# Tuning a minibinder against an acyl-CoA dehydrogenase

The target, an acyl-CoA dehydrogenase from Pseudomonadota: MNFDFSEEQEEIRRQARRFLAERREQLRDVLDGEASYDVSAWQAVVDMGWPAAAIAEEQGGLGLGYLELCVLAEEFGGALVPVPFVSSVLQATEAIKLADDTAQANEWLPRLANGELIGTLAFSEGQAGRSWSDRPQAIVEQGRLSGCKTPVADGLAANLAVVSAVAAEDGDSFGWWLVSLEQPGVSRSADDAVDRVRKHATLQFDRAEAIRLGKPGSGADMARQLMNVTAVLTAFEQLGGAEAALAMAIDYSKTRQAFGRTIGGYQALKHKMADIYVKNQLARSHAYFGAWALAHQAPQLPLAAAGARLAAIDAFNFAAEENVEVHGGIGFTWESDCQLLYRRARLLAVSLGGRQRWARQLVAQLAQQPDVLSH

The starting minibinder, 73 residues long: EETFSEKKSKKAISAIIKYLKKKLKNKKYSKSIYKQIKRVLKLFEKAKKSGESLLSIAEKDIKSFLFLFLISN

This is the structural model for those sequences.
Amino acid sequence: MNFDFSEEQEEIRRQARRFLAERREQLRDVLDGEASYDVSAWQAVVDMGWPAAAIAEEQGGLGLGYLELCVLAEEFGGALVPVPFVSSVLQATEAIKLADDTAQANEWLPRLANGELIGTLAFSEGQAGRSWSDRPQAIVEQGRLSGCKTPVADGLAANLAVVSAVAAEDGDSFGWWLVSLEQPGVSRSADDAVDRVRKHATLQFDRAEAIRLGKPGSGADMARQLMNVTAVLTAFEQLGGAEAALAMAIDYSKTRQAFGRTIGGYQALKHKMADIYVKNQLARSHAYFGAWALAHQAPQLPLAAAGARLAAIDAFNFAAEENVEVHGGIGFTWESDCQLLYRRARLLAVSLGGRQRWARQLVAQLAQQPDVLSH
Amino acid sequence: EETFSEKKSKKAISAIIKYLKKKLKNKKYSKSIYKQIKRVLKLFEKAKKSGESLLSIAEKDIKSFLFLFLISN
């Protein structure tokens, strides 16, 4: 299958890349720890209409689709701009869309589209929490949610969370709940996350008011759909980070060539950059298969999502590690952008489940469809 | 754990071997791609003989699985 983005989608890419390059200068204010995100950059993102991109026009959106989200995910992934785009636009908004409830969509999506709400997805409950579980410890009783979610990306920035839990009165029925984070039953504290640009929080719920998202009994199927959709989008985010690491390594190598005699050393650097390029191209091929599967609602989406994530994990981890090594001693400093990309690569390698989780999904899909490869 | 049953794993490995053998007869690929098809074919043939599960192969050598998708198009 051969797939390319349209000219209109490539124009969105060019606009996003230019926009995000202009907004990196405030990164250090977020890294110094007072703000949970760059509020002015986020308002500029809202003014561009990007939170509304894949929301239907009747709900205040732009009526664009998953391909535009893939393009935006890639550009945001390379930019290190500390805004809640992934959490709110690629995760919480998509969870509400996948719940397939028109009344809930009409209530919540316009407010996410216009920037009134910042959403996040809260399913992790500690070490087991890098992948979703259909048996979380969080419980809903009589419309009140109690439990602990950690780590939650953008958990201090968000005012709305999509929270996984079980309904005790329905025989521990698994599902997802909408919870306002600005209520007495919710307390939040900052986490020490590997990634310092994307802030994380621990959310404690003490009988917080919660509204079930979607219908009882739909929670596990919604989770599977959400994980495949967000897996492809995360693979594009990782691809963007991997390309940024390659670009950074190339730029640094040119600086060393210009200011020093780099005979054998420069040839070794060119070899490393070529290896990064090859892995990034492999990851791009798989991410594009994922984008195609999303755009066509293809039955191959679970297979495509697993392939995209595995290739992207490999490419971004490799690109980020090699980029640190290309920079040598300066690459280990807190303030270095290559260290920030490295930390992002480690975060994203385990987000929504790590390498083993996606390898198992890939194998399961191949085992279920053995004839797809026998032509 | 799931056995994803040993039966399903063996059936999938056999299908992958058949697929790769069919691709070796295709005259579209470069020398380097044919070399990779042969390498990956030997990997799965060895796994079939040893009884290694599909999941075990994927955990050790995911690149060979990702290669299957690249040549399927």
């Amino acid at each position: 299958m051969n797939f390319d983005f349209s000219e209109e989608q490539e124009e969105i890419r060019r606009q996003a890349r230019r926009f995000l390059a202009e907004r990196r200068e405030q990164l250090r204010d977020v890294l110094d720890g007072e703000a949970s995100y760059d509020v002015s950059a986020w308002q500029a993102v809202v003014d561009m209409g990007w939170p509304a991109a894949a929301i239907a026009e009747e709900q205040g959106g732009l009526g664009l689709g998953y391909l535009e989200l893939c393009v935006l995910a890639e550009e945001f992934g390379g930019a290190l701009v500390p805004v809640p785009f992934v959490s709110s636009v690629l995760q919480a908004t998509e969870a509400i869309k996948l719940a397939d409830d028109t009344a809930q969509a009409n209530e919540w999506l316009p407010r996410l589209a216009n920037g009134e709400l910042i959403g996040t997805l809260a399913f992790s409950e500690g070490q087991a929490g890098r992948s979703w579980s259909d048996r979380p410890q969080a419980i809903v009783e009589q419309g009140r949610l109690s439990g602990c979610k950690t780590p939650v990306a953008d958990g201090l920035a968000a005012n709305l969370a999509v929270v996984s839990a079980v309904a005790a009165e329905d025989g521990d029925s698994f599902g997802w709940w909408l919870v306002s984070l600005e209520q007495p039953g919710v307390s939040r504290s900052a986490d020490d996350a590997v990634d310092r640009v994307r802030k994380h929080a621990t959310l404690q719920f003490d009988r917080a008011e919660a509204i079930r998202l979607g219908k009882p009994g739909s929670g596990a199927d919604m989770a599977r759909q959400l994980m495949n959709v967000t897996a492809v989008l995360t693979a594009f985010e990782q691809l963007g980070g991997a390309e940024a690491a390659l670009a950074m390594a190339i730029d640094y190598s040119k600086t060393r060539q210009a200011f020093g005699r780099t005979i054998g050393g420069y040839q070794a650097l060119k070899h490393k950059m070529a290896d990064i390029y090859v892995k990034n191209q492999l990851a791009r091929s798989h991410a594009y298969f994922g984008a195609w599967a999303l755009a066509h609602q293809a039955p191959q989406l679970p297979l495509a999502a697993a392939g995209a994530r595995l290739a992207a994990i490999d490419a971004f981890n490799f690109a980020a590690e090699e980029n640190v090594e290309v920079h040598g001693g300066i690459g280990f400093t807190w303030e270095s952008d290559c260290q920030l990309l490295y930390r992002r690569a480690r975060l994203l390698a385990v987000s929504l489940g790590g390498r083993q989780r996606w390898a198992r999904q890939l194998v399961a899909q191949l085992a279920q469809q053995p004839d797809v490869l026998s032509h | 754990e799931e056995t994803f049953s040993e039966k399903k794993s063996k059936k999938a490995i056999s299908a992958i071997i058949k697929y790769l053998k069919k691709k070796l007869k295709n005259k579209k690929y470069s020398k380097s791609i044919y070399k990779q098809i042969k390498r990956v074919l030997k990997l799965f043939e060895k796994a079939k003989k040893s009884g290694e599960s599909l999941l075990s192969i994927a955990e050790k050598d995911i690149k060979s699985f990702l290669f299957l998708f690249l040549i399927s198009n």

The site is mostly helical and largely nonpolar. The binder's helix 4 lies against target His286, Leu303, Leu310, Leu362 and Leu366, helix 3 meets target Val363, and helix 1 reaches target Pro370 and Leu373.

Every structure and outcome here is a prediction, and nothing is measured. Each step mutates the template, meaning the best binder so far.

## Lys8Arg + Phe69Ile

Problem: Lys8 in helix 1 grazes target Ala367, while Phe69 in helix 4 rests on target His286, Leu303, Gly307 and Leu362. What happens when they become arginine and isoleucine?

Solution: The pair greatly outperforms the start in silico and becomes the template. Arg8 stays peripheral, and Ile69 trades target Gly307 for Phe289. Binder Leu70 and Ser72 gain packing, and binder Asn73 forms a backbone hydrogen bond with target Met1. A smaller residue at 69 may help the helix settle, though neither mutation is tested alone.

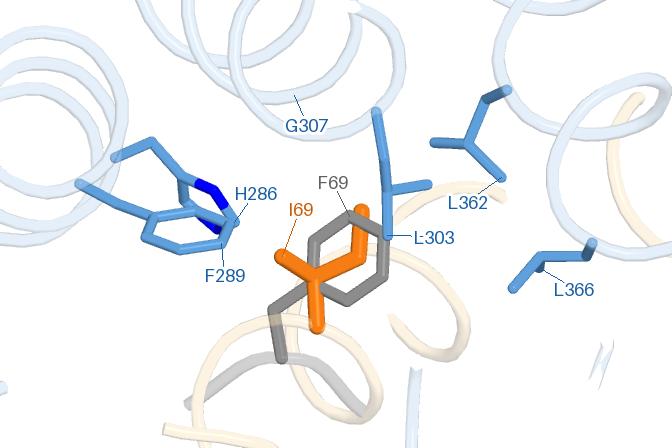
Phe69Ile, with the old side chain gray, the new one orange, and target residues including His286, Phe289 and Leu303 blue. Here and below, any dashes link polar atoms that lie close in one sampled model; the description keeps to bonds found in a majority of the models.

## Asn73Gln

Problem: The binder's last residue, Asn73, touches target Met1 and Phe289. Does lengthening it to glutamine matter?

Solution: The mutation is predicted to be advantageous and is carried forward. Gln73 keeps the same partners and backbone hydrogen bond, so the contacts offer no clear explanation.

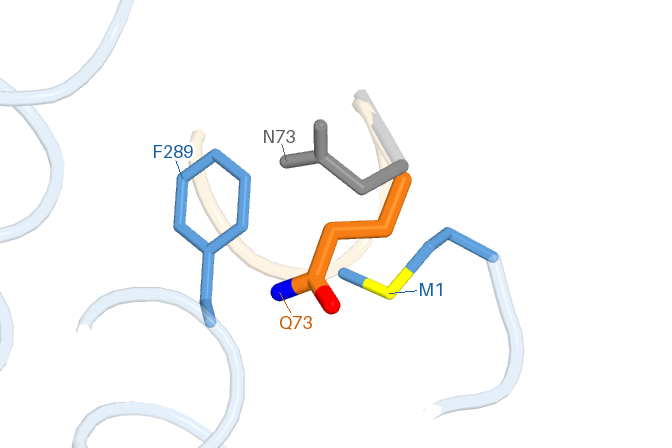
Asn73Gln beside target Met1 and Phe289.

## Ile62Arg

Problem: Ile62 in helix 4 sits against target Leu310 and Ala359. How does arginine fare here?

Solution: It is predicted to destabilize the complex severely, so Ile62 stays. Arg62 forms a salt bridge with target Asp314, but leaves both nonpolar partners and lies against target Arg355. Lost hydrophobic packing and charge repulsion probably outweigh the bridge.

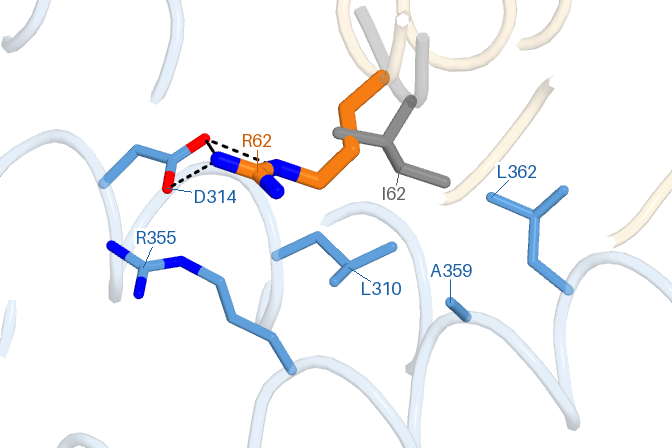
Ile62Arg among target Leu310, Asp314, Arg355 and Ala359.

## Leu68Val

Problem: Leu68 in helix 4 lightly brushes target Leu373. What follows from shortening it to valine?

Solution: By the model, this design is less likely to bind, and it is dropped. Val68 does pack against target Leu373, but binder Ile62 loses target Ala359. Valine branches at its beta carbon, next to the backbone, and may suit the helix less well.

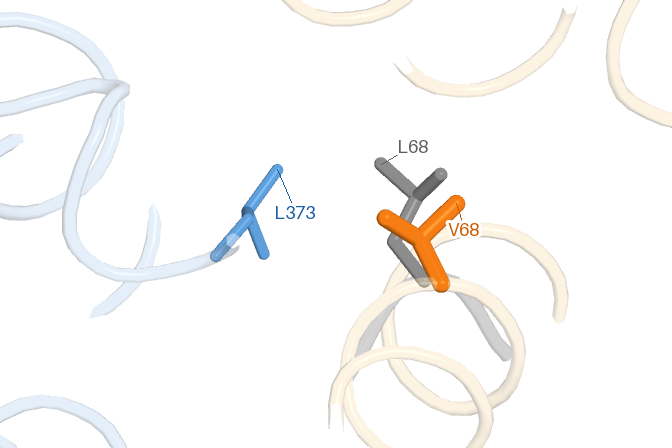
Leu68Val next to target Leu373.

## Arg8Ala + Leu55Lys

Problem: Arg8 skims target Ala367 and Gln368, and Leu55 in helix 3 leans on target Arg360 and Val363. What do alanine and lysine do in their places?

Solution: Together they underperform in silico and are not kept. The binder shifts, with Ala8 meeting target Tyr277 and Lys55 reaching target Phe3 and forming a salt bridge with target Asp4. Binder positions 54 and 55 both leave target Val363. A charge may suit that nonpolar patch poorly, although either mutation could contribute.

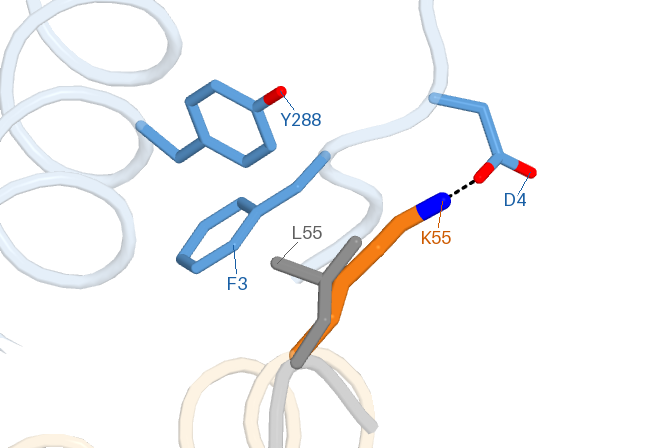
Leu55Lys near target Phe3, Asp4 and Tyr288, with the old binder laid onto the new pose.

## Glu59Asn + Ser72Thr

Problem: Glu59 in helix 3 just reaches target Gln356, and Ser72 in helix 4 contacts target Leu373. How do asparagine and threonine compare?

Solution: The pair is predicted to be damaging, and the template stands. Asn59 has no lasting partner, while Thr72 retains target Leu373. Binder Ile62 and Leu66 lose target Ala359 and Leu310, respectively. Threonine's branch may nudge helix 4, but the lost charge could also matter.

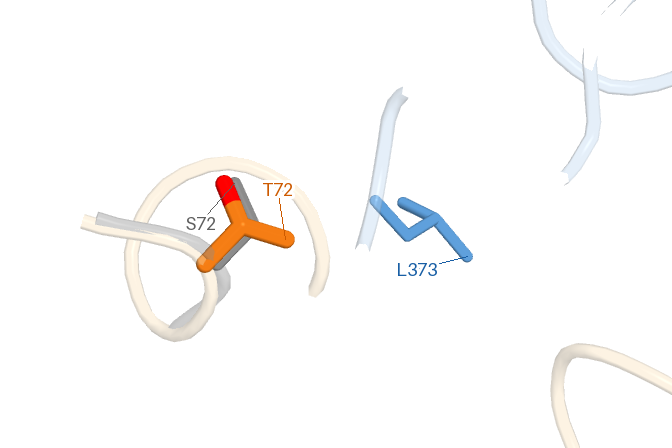
Ser72Thr beside target Leu373.

## Leu70Thr

Problem: Leu70 in helix 4 lies against target His286. What does a small, polar threonine change?

Solution: It is predicted to be tolerated, performing about the same, and the template keeps leucine. Thr70 hydrogen-bonds to target His286, perhaps offsetting lost packing, including that of binder Leu66 against target Leu310.

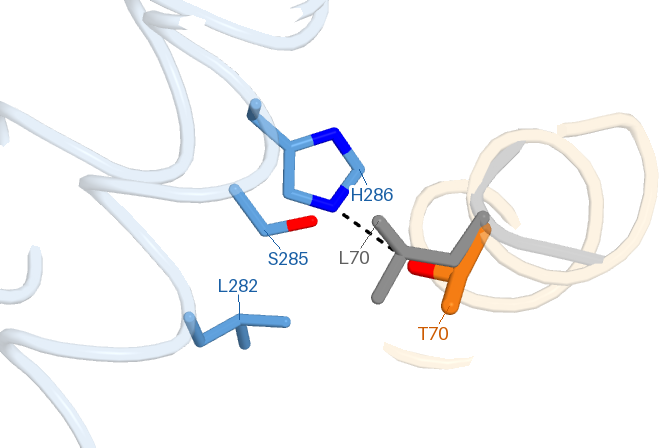
Leu70Thr with target Leu282, Ser285 and His286.

## Ile69Tyr + Leu70Pro

Problem: Ile69 nestles among target His286, Phe289, Leu303 and Leu362, and binder Leu70 shares that histidine. What if they become tyrosine and proline?

Solution: The model makes binding less likely, so neither is kept. Tyr69 hydrogen-bonds to the backbone of target Leu303 and Gly307, and Pro70 meets target Phe289, but binder Ser72 and Gln73 lose their packing. Proline may distort the helix end, though its effect cannot be separated from tyrosine's.

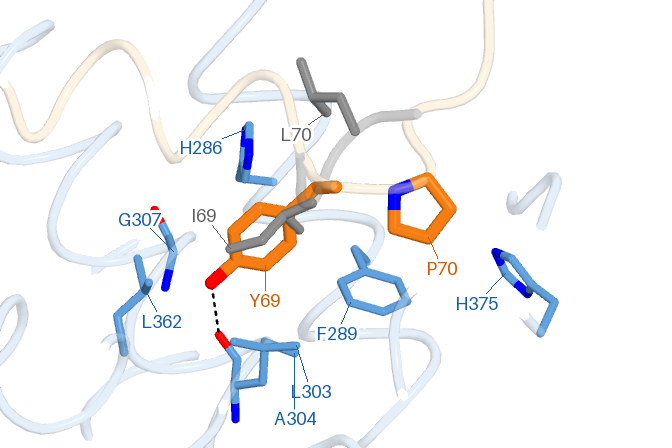
Ile69Tyr + Leu70Pro amid target His286, Phe289, Leu303 and Gly307.

## Ala12Leu

Problem: Ala12 in helix 1 makes glancing contact with target Leu366, Ala367 and Pro370. What comes of enlarging it to leucine?

Solution: The design underperforms by a wide margin in silico, and alanine remains. Leu12 presses on target Leu366 and Ala367, while binder Ala15, Leu54 and Leu55 lose target Pro370, Ala367 and Val363, respectively. The added bulk probably props helices 1 and 3 away from the surface.

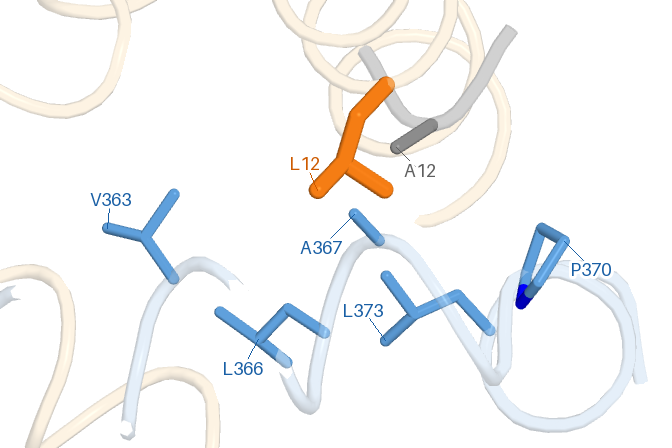
Ala12Leu facing target Val363, Leu366, Ala367 and Pro370.

## Phe4Pro + Tyr34His

Problem: In the template, neither Phe4 in helix 1 nor Tyr34 in helix 2 touches the target consistently. Do proline and histidine make a difference?

Solution: Together they are predicted to stabilize the complex, and both enter the template. Neither new residue has a steady target partner, so contacts do not explain the gain. An effect on the binder's own fold is possible.

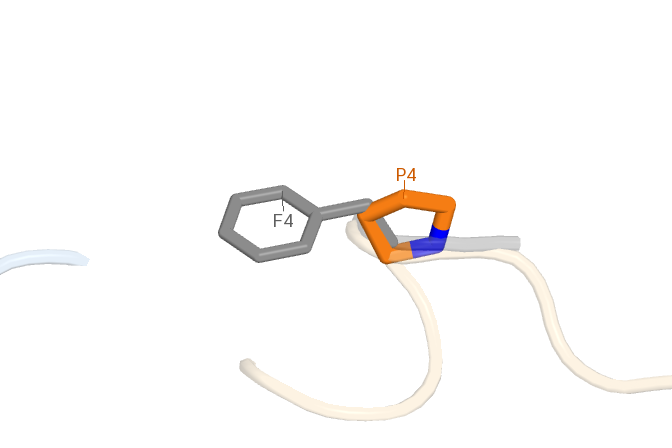
Phe4Pro, with no target residue near enough to draw.

## Ile69Leu + Gln73Asn

Problem: Ile69 touches target His286, Phe289, Leu303 and Leu362, and binder Gln73 touches target Met1 and Phe289. What results from leucine at 69 and a return to asparagine at 73?

Solution: The combination is predicted to be damaging and is set aside. Asn73 keeps both partners, but Leu69 loses target His286 and Phe289. Isoleucine's shape may fit better, though undoing the earlier gain at 73 could also account for the result.

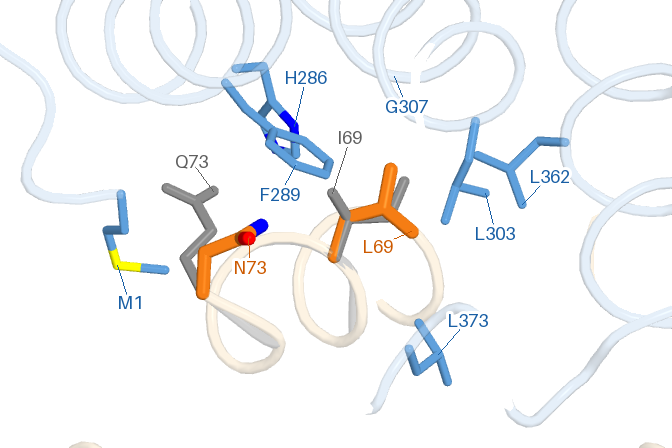
Ile69Leu + Gln73Asn with target Met1, His286, Phe289, Leu303 and Leu362.

## Phe65Tyr + Ile69Met

Problem: Phe65 in helix 4 covers target Leu362 and Leu366, a turn from binder Ile69 and its pocket around target His286 and Leu303. How do tyrosine and methionine fare?

Solution: By the model, the design is far less likely to bind, and the template is unchanged. No reliable placement emerges, so there are no new contacts to interpret. A hydroxyl among leucines or methionine's flexibility might be responsible.

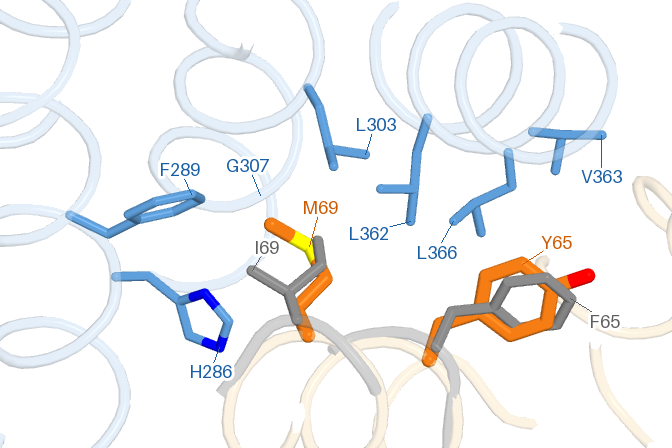
Phe65Tyr + Ile69Met with target His286, Leu303, Leu362 and Leu366.

## Ser72Val

Problem: Ser72 rests against target Leu373. What happens with a nonpolar valine instead?

Solution: Valine is predicted to destabilize the complex, so serine stays. Val72 still meets target Leu373, but binder Ile62 and Leu66 lose target Ala359 and Leu310, as in the threonine step. This suggests that a branched side chain here displaces helix 4.

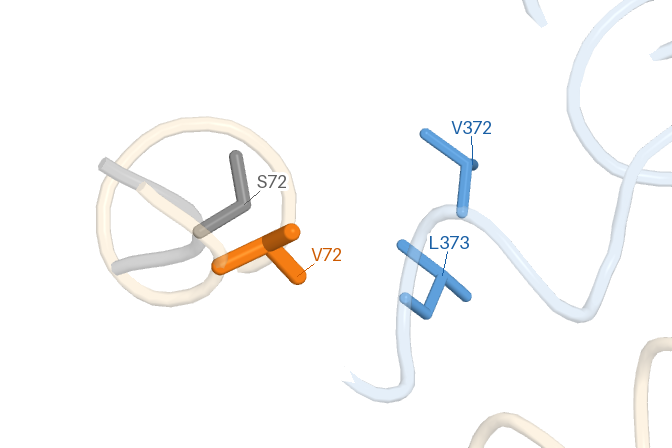
Ser72Val near target Val372 and Leu373.

## The final design

The best design carries Phe4Pro + Lys8Arg + Tyr34His + Phe69Ile + Asn73Gln and far outperforms the start in silico: EETPSEKRSKKAISAIIKYLKKKLKNKKYSKSIHKQIKRVLKLFEKAKKSGESLLSIAEKDIKSFLFLILISQ

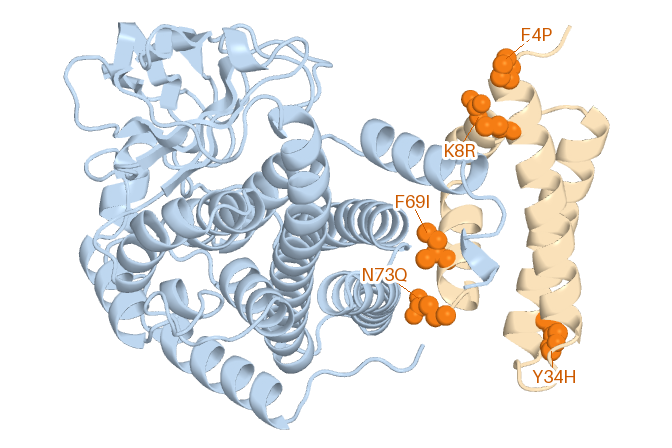
The final complex, with the target pale blue, the binder pale orange, and side chains that differ from the start as orange spheres.

## What this target wants

The predictions favor a nonpolar face on binder helix 4: Ile62 and Leu66 against target Leu310, Phe65 over target Leu362 and Leu366, and Ile69 beside target His286 and Phe289. Isoleucine at 69 is supported only by paired mutations. Binder Leu54 and Leu55 extend this face over target Val363.

Around that core, the model prefers small binder residues at 12 and 72, leucine over valine at 68, and glutamine over asparagine at 73, while 70 accepts leucine or threonine. It disfavors arginine at 62 and bulk at 12, and, less certainly, lysine at 55, tyrosine at 65 and proline at 70. In these predictions, preserving the nonpolar packing serves better than trading it for a new salt bridge or hydrogen bond.